Designing a minibinder against a VapC family toxin

A tryptophan sits in a loop of our target, in a site it shares with a tyrosine, a few aliphatic side chains and a run of acidic ones. The target is a type II toxin-antitoxin system VapC family toxin from a Nitrososphaerota archaeon. Nothing here is measured: structures and effects on binding all come from computation.

The target sequence is: MADSGRDQEHLGIDTNVLVAYLDNEHPLHPETSSLSRKSAAFCPTVIHEAYHTLVFKMKWDKQEASEVLTEVIADENNAFVNQTVRTTKVGLNMSVGHGLGGRDSLILATYLSAGLKNFLTYDKALLSLRVASYGKNSLRIRHP

Our starting binder, 73 residues long, is: MRELTREEQARLLREAAIRAILRVIEEAARAGRSPDEIYQAALDTWNRLTAGSGVKVSAHVIVFYDRFMRARQ

Folding the sequences together gives this model.
């Protein structure tokens, strides 16, 4: 349980980075070394999207995908960031304001609301924003 | 008393393989092997134990290797 895990040095992770990390044959796997060396943060949206990608696009066995993702979030060096009514509303407002899909905006809102400072993604549209802000919080959007 | 399903057999095999790679990682680290050697020993062990079994995913090796190596830093 990491409800007190407002550690600003945790790296908020997007789904495409997590998937690349878990697949050692992924072309971008070598770039995921940050997850090997630093503490990461995950949210429900990212974990469940990773499950979908691993199982339905990459054809992993459902039980094996579930077990691997469970081990990722069970690591005490990582943070699991919950989503609330408040963060959901923040995400909807960001979606409208930035022209982002609801998924992207919810993930950003979740990590912003938790006080994280860095978000790792391969998504070019998100990278072009460079920074997402809400209130006094800001989140730098970076390539791994 | 009933025979195990394929899924139950695979789950038990994965559990055994996880225990084996944790042991191999600890032994290789204690022997002073390099990080790459430790990872490869764990991967080789996983592949040997799961060969021909239907278990196709080896991502547990990545996750448990990194967990071990981070704890030692």
């Amino acid at each position: 349980m990491a409800d007190s895990g407002r550690d600003q040095e945790h790296l908020g992770i997007d789904t495409n980075v997590l998937v690349a990390y878990l697949d050692n044959e992924h072309p971008l796997h070598p770039e995921t070394s940050s997850l090997s060396r630093k503490s990461a943060a995950f949210c429900p949206t990212v974990i469940h999207e990773a499950y979908h990608t691993l199982v339905f696009k990459m054809k992993w066995d459902k039980q094996e995908a579930s077990e691997v993702l469970t081990e990722v979030i069970a690591d005490e060096n990582n943070a699991f960031v919950n989503q609330t009514v408040r963060t959901t509303k923040v995400g909807l407002n960001m979606s409208v304001g930035h022209g982002l899909g609801g998924r992207d905006s919810l993930i950003l809102a979740t990590y912003l609301s938790a006080g994280l400072k860095n978000f790792l993604t391969y998504d070019k549209a998100l990278l072009s924003l460079r920074v997402a802000s809400y209130g006094k919080n800001s989140l730098r959007i970076r390539h791994p | 008393m009933r025979e195990l399903t394929r899924e139950e057999q695979a789950r038990l095999l994965r559990e055994a393989a996880i225990r084996a790679i944790l042991r191999v990682i600890e032994e290789a680290a204690r022997a002073g092997r390099s990080p790459d050697e430790i990872y490869q020993a764990a991967l080789d062990t996983w592949n040997r134990l799961t060969a021909g079994s239907g278990v196709k995913v080896s991502a547990h090796v990545i996750v448990f290797y990194d967990r071990f190596m981070r704890a030692r830093q």

The binder meets the site mainly through its third helix and the preceding loop. Mutated positions are always the binder's, and the residues they touch are the target's. Each trial alters the incumbent, the best design so far, and its mutations are kept only if predicted binding improves.

What happens with R to N at position 14, I to F at 62 and R to Q at 70? The arginines form salt bridges with target E67 and D75 respectively, and I62 rests against Y21, L22 and N24. Predicted binding is much weaker. No reliable pose emerges, plausibly because those charge pairs are gone.

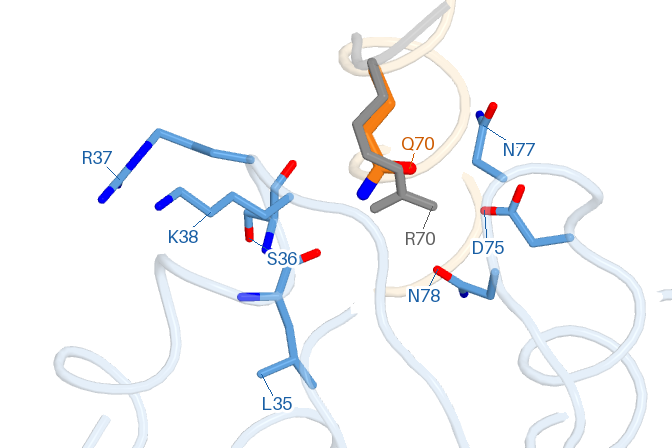
R to Q at 70, overlaid on the earlier pose near target L35, S36 and D75, with the old side chain gray, the new orange and target residues blue. In every panel, a dashed line is a polar contact in that particular model; the text counts only contacts that most of the models share.

How about V to T at position 57 and H to Y at 60? V57, in the loop, lies against target W60 and E64, while H60 touches V68. This variant is predicted to bind more tightly and becomes the incumbent. T57 keeps valine's contacts, including a backbone hydrogen bond to E64. Y60 adds packing against E64 and E67 and a hydrogen bond to E67, so its longer reach may contribute.

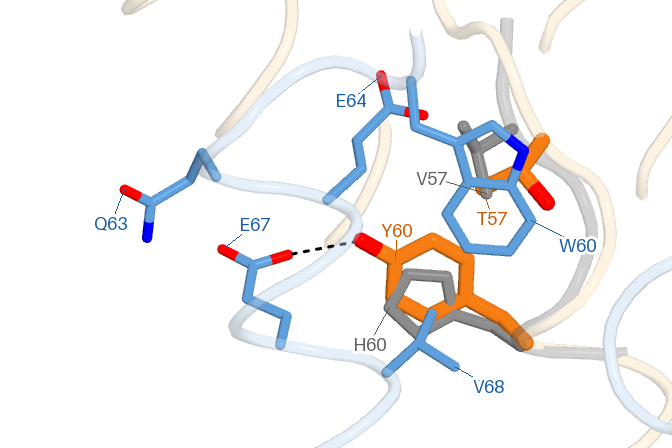
H to Y at 60 and V to T at 57, with target W60, E64, E67 and V68.

What follows from T to I at position 57, D to N at 66 and R to V at 67? T57 touches target W60 and E64, D66 hydrogen-bonds to Y21 and S36, and R67 pairs with E71. The result is far weaker predicted binding, with no dependable pose. Valine cannot form a salt bridge, which is one possible cause.

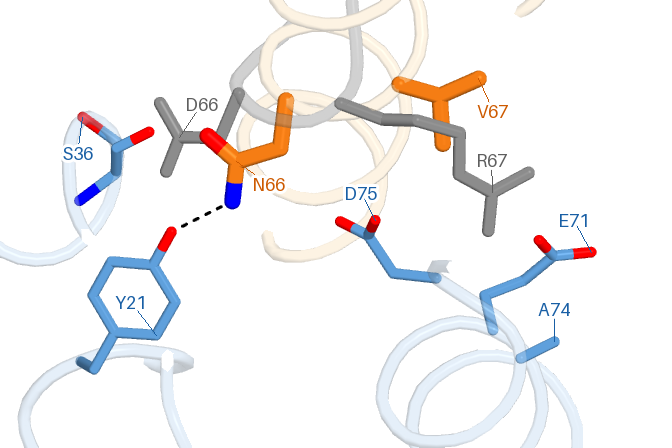
D to N at 66 and R to V at 67, with target Y21, S36 and E71.

And E to Q at position 7, Y to L at 60 and I to K at 62? E7 has no steady partner, Y60 spans target E64, E67 and V68, and I62 touches Y21 and L22. Predicted binding is about the same, so the incumbent stays. L60 meets V68 and E71 but loses the hydrogen bond to E67, while K62 lies along Y21 and H29 and hydrogen-bonds to S36. Gains and losses may cancel.

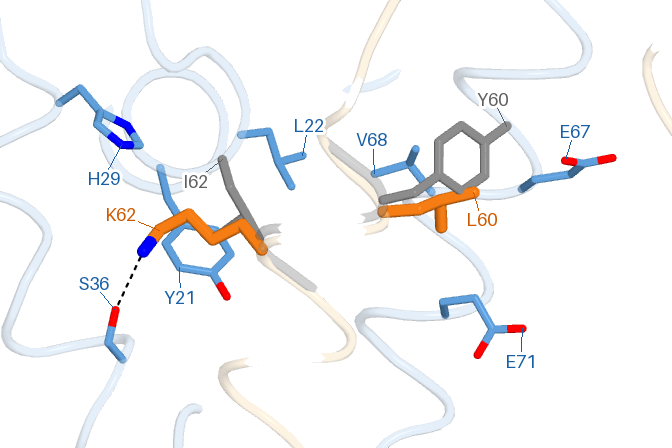
Y to L at 60 and I to K at 62, with target Y21, H29, S36, V68 and E71.

What would you expect from V to Q at position 55, Y to L at 60 and D to R at 66? V55 grazes target E64, Y60 hydrogen-bonds to E67, and D66 to Y21 and S36. The design is predicted to bind much more weakly and cannot be placed with confidence. Arginine is probably a poor substitute for a short acceptor facing hydroxyl groups.

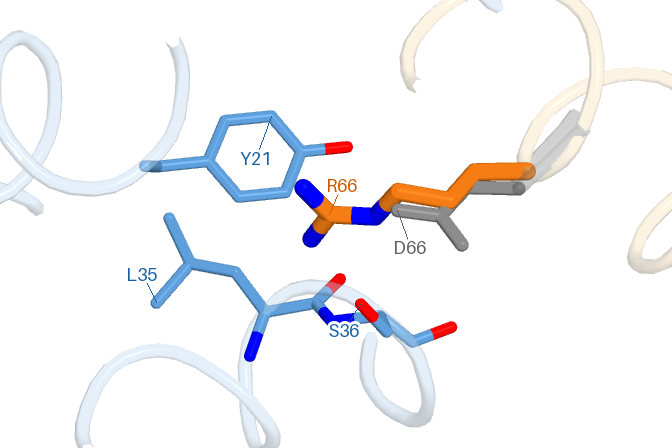
D to R at 66, overlaid on the earlier pose beside target Y21 and S36.

Where do V to K at position 55 and R to N at 67 take us? V55 brushes target E64, and R67 forms a salt bridge with E71. Predicted binding is far weaker. N67 still reaches the backbone of E71, but the salt bridge disappears, as do the binder loop's backbone hydrogen bonds to E64. Either loss could matter.

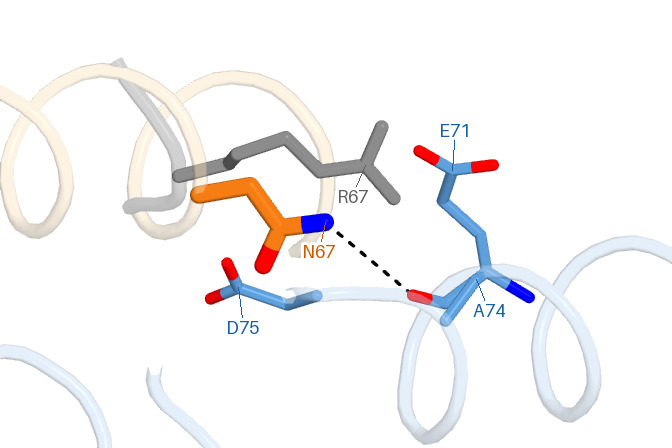
R to N at 67, with target E71, A74 and D75.

What if we combine Y to L at position 60 with R to Y at 67? The old residues make polar contacts with target E67 and E71 respectively. Much weaker binding is predicted, and the pose is uncertain. Since the leucine is tolerated in an earlier combination, suspicion falls on the lost arginine.

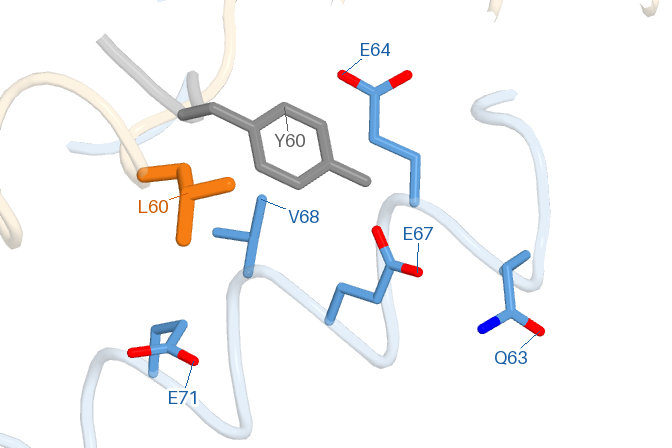
Y to L at 60, with target E64, E67, V68 and E71.

How does the binder take Y to F at position 60, F to I at 64 and R to H at 70? Y60 hydrogen-bonds to target E67, F64 leans on E71, and R70 pairs with D75. It is predicted to bind more weakly. F60 still packs but lacks the bonding hydroxyl, I64 loses steady contact, and H70 hydrogen-bonds to D75 and the backbone of S36. Histidine may only partly replace arginine.

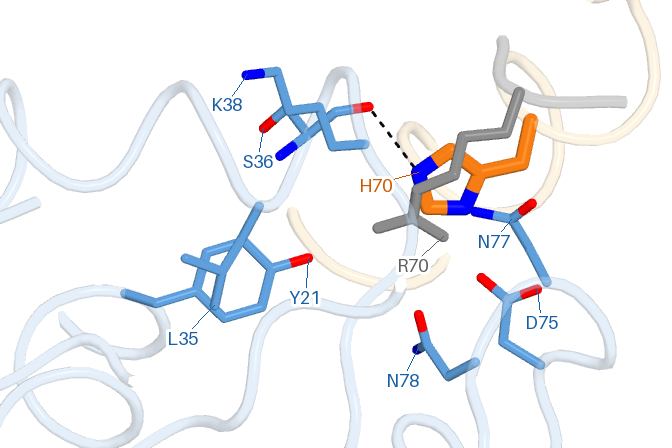
R to H at 70, with target S36, D75 and N77.

What about I to L at position 62, D to Q at 66 and R to S at 70? I62 touches target Y21 and L22, D66 bonds to Y21 and S36, and R70 links D75 with the backbone of L35. Predicted binding comes out much weaker. L62 and Q66 still engage Y21, but S70 only touches N77. Serine seems too short to preserve arginine's links.

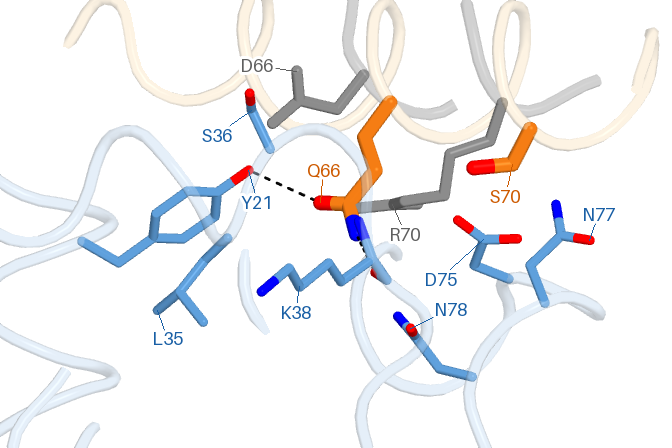
D to Q at 66 and R to S at 70, with target Y21, S36, D75 and N77.

What comes of T to S at position 57 with D to R at 66? T57 sits against target W60 and E64, and D66 bonds to Y21 and S36. The variant is predicted to bind far more weakly, with no trustworthy pose. The charge reversal is again suspect, though serine also removes a methyl group from the loop.

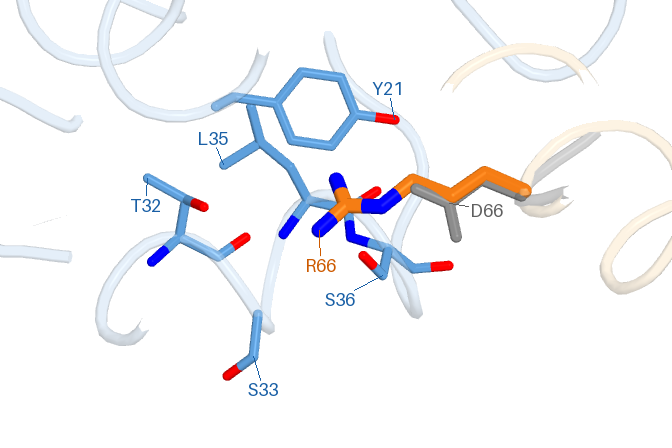
D to R at 66, overlaid on the earlier pose near target Y21, L35 and S36.

How would you judge Y to R at position 39, V to D at 55 and K to R at 56? Y39 skims target N24, V55 skims E64, and K56 makes a backbone hydrogen bond to E64. Here predicted binding is much weaker. Without a reliable pose, repulsion between the new aspartate and target E64 is only a guess.

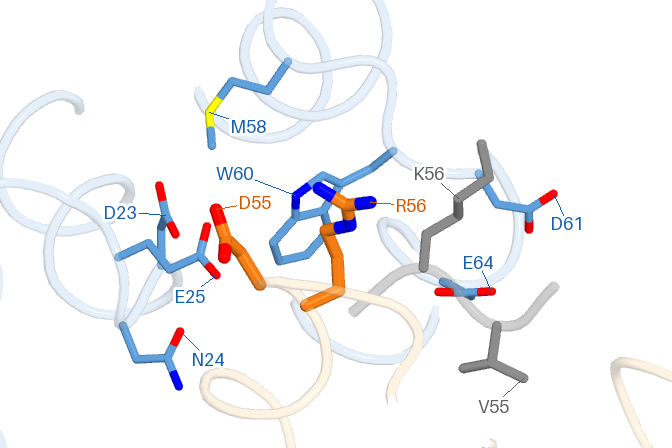
K to R at 56 and V to D at 55, overlaid on the earlier pose near target W60, D61 and E64.

What is the effect of R to Y at position 14, R to L at 67 and R to V at 70? R14 pairs with target E64 and E67, R67 with E71, and R70 with D75. The prediction is far weaker binding, without a settled pose. Stripping positive charges from opposite an acidic surface is the likely cause.

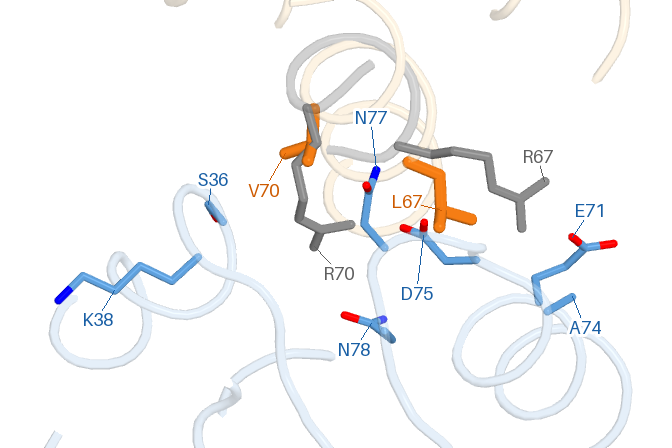
R to V at 70 and R to L at 67, overlaid on the earlier pose near target E71, D75 and N77.

And Y to L at position 39 with R to G at 70? Y39 lightly touches target N24, while R70 reaches L35, D75 and N77. This design is predicted to bind much more weakly. L39 has no steady partner and G70 merely grazes N77, which suggests that arginine's polar contacts are missed.

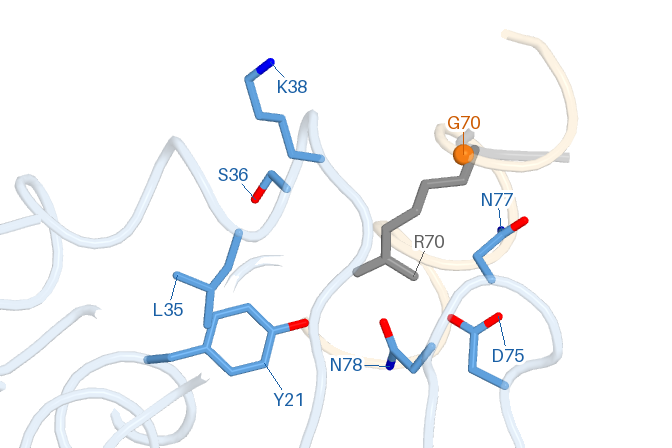
R to G at 70, with target L35, D75 and N77.

What do you make of K to Y at position 56, R to Y at 70 and A to G at 71? K56 has its backbone bond to target E64, R70 pairs with D75, and A71 brushes N77. Predicted binding is far weaker, and no clear placement emerges. Tyrosine lacks arginine's charge, and glycine may loosen the helix.

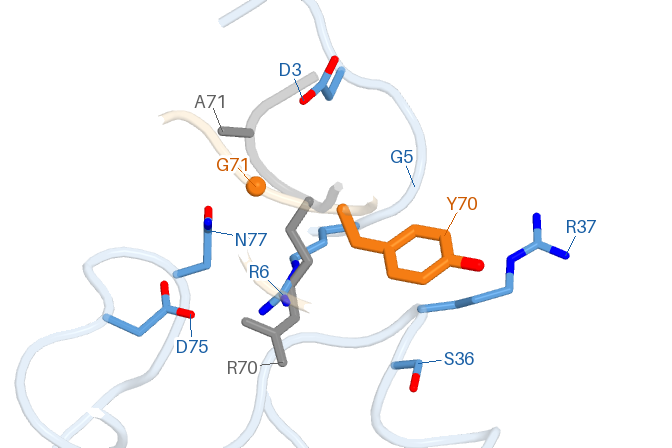
R to Y at 70 and A to G at 71, with target S36, D75 and N77.

How do A to E at position 20, G to D at 54 and I to L at 62 fare? A20 has no steady contact, G54 grazes target E64, and I62 touches Y21 and L22. Predicted binding is stronger, giving us a new incumbent. E20 and D54 add no contacts, and L62 keeps only Y21. Elsewhere, binder K56 gains packing against E64 and binder R70 a hydrogen bond to the backbone of K38, so a subtle reseating may be responsible.

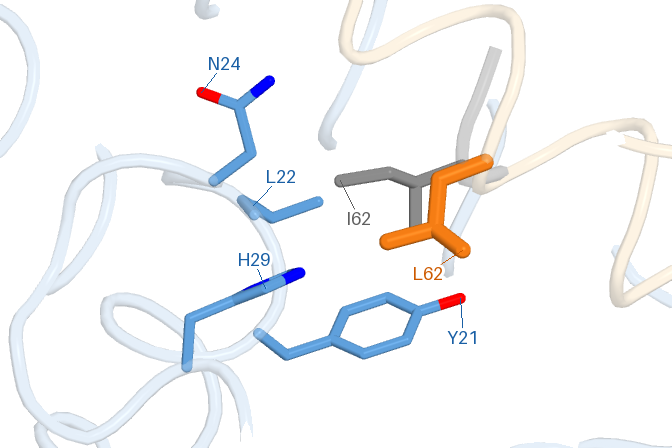
I to L at 62, with target Y21, L22, N24 and H29.

What happens with V to L at position 63, F to E at 64 and D to G at 66? V63 nestles against target E71 and V72, F64 against E71, and D66 against Y21 and S36. The variant is predicted to bind far more weakly, and its pose is unresolved. An acid facing E71, lost hydrogen bonding or crowding by leucine could each contribute.

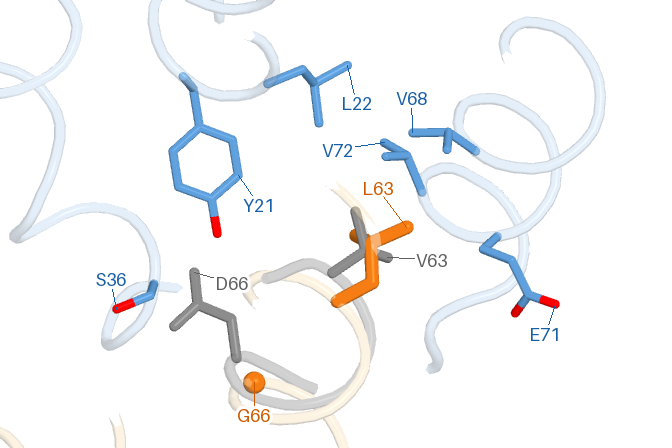
V to L at 63 and D to G at 66, with target Y21, S36, E71 and V72.

What should follow from R to M at position 11, V to T at 55 and A to L at 59? R11 and V55 skim target E67 and E64 respectively, and A59 tucks against W60 and V68. Much weaker binding is predicted, with no convincing pose. Perhaps leucine cannot fit where alanine's methyl group does.

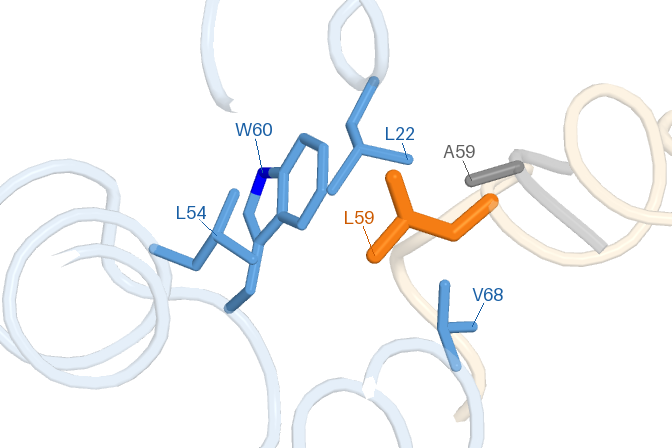
A to L at 59, with target L22, L54, W60 and V68.

What about E to R at position 3, R to E at 19 and Y to H at 65? None of the old residues touches the target steadily. The design is predicted to bind more tightly and becomes the incumbent. The new residues make no steady contact either, so the contacts leave this gain unexplained.

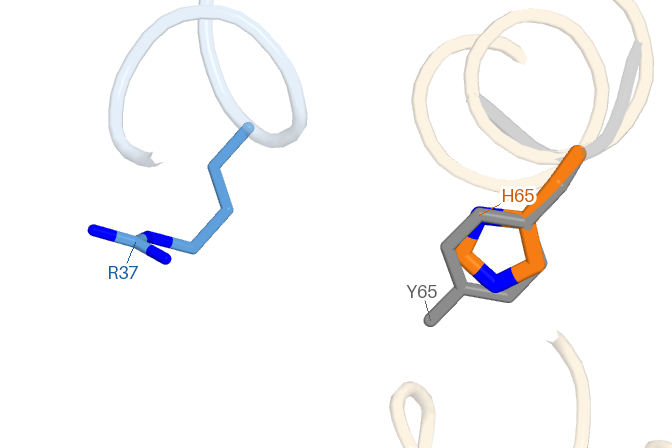
Y to H at 65, with target R37.

That incumbent is the best design overall, with far stronger predicted binding than the start. It carries R3, E19, E20, D54, T57, Y60, L62 and H65, and its sequence is: MRRLTREEQARLLREAAIEEILRVIEEAARAGRSPDEIYQAALDTWNRLTAGSDVKTSAYVLVFHDRFMRARQ

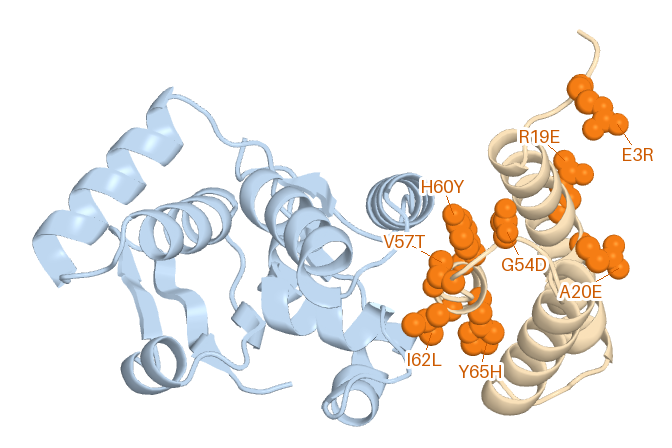
The final complex, with the target pale blue, the binder pale orange and side chains that differ from the start as orange spheres.

So what does this target want? Every trial combines mutations, so lessons about single positions are inferences. The predictions favor arginines at binder positions 14, 67 and 70, facing the target's acidic E64, E67, E71 and D75, and aspartate at 66 to accept hydrogen bonds from target Y21 and S36. Around target W60 and V68, they favor a small residue at 59, tyrosine at 60, and a loop in which binder K56 and T57 keep their backbone hydrogen bonds to target E64. Hydrophobic side chains at 63 and 64 complete the packing, while 62 appears more permissive, accommodating isoleucine, leucine or lysine against target Y21.

The predictions disfavor replacing those arginines or the aspartate at 66 and, more tentatively, adding bulk at 59 or an acid at 55 or 64. They also leave room for gains from mutations away from the interface.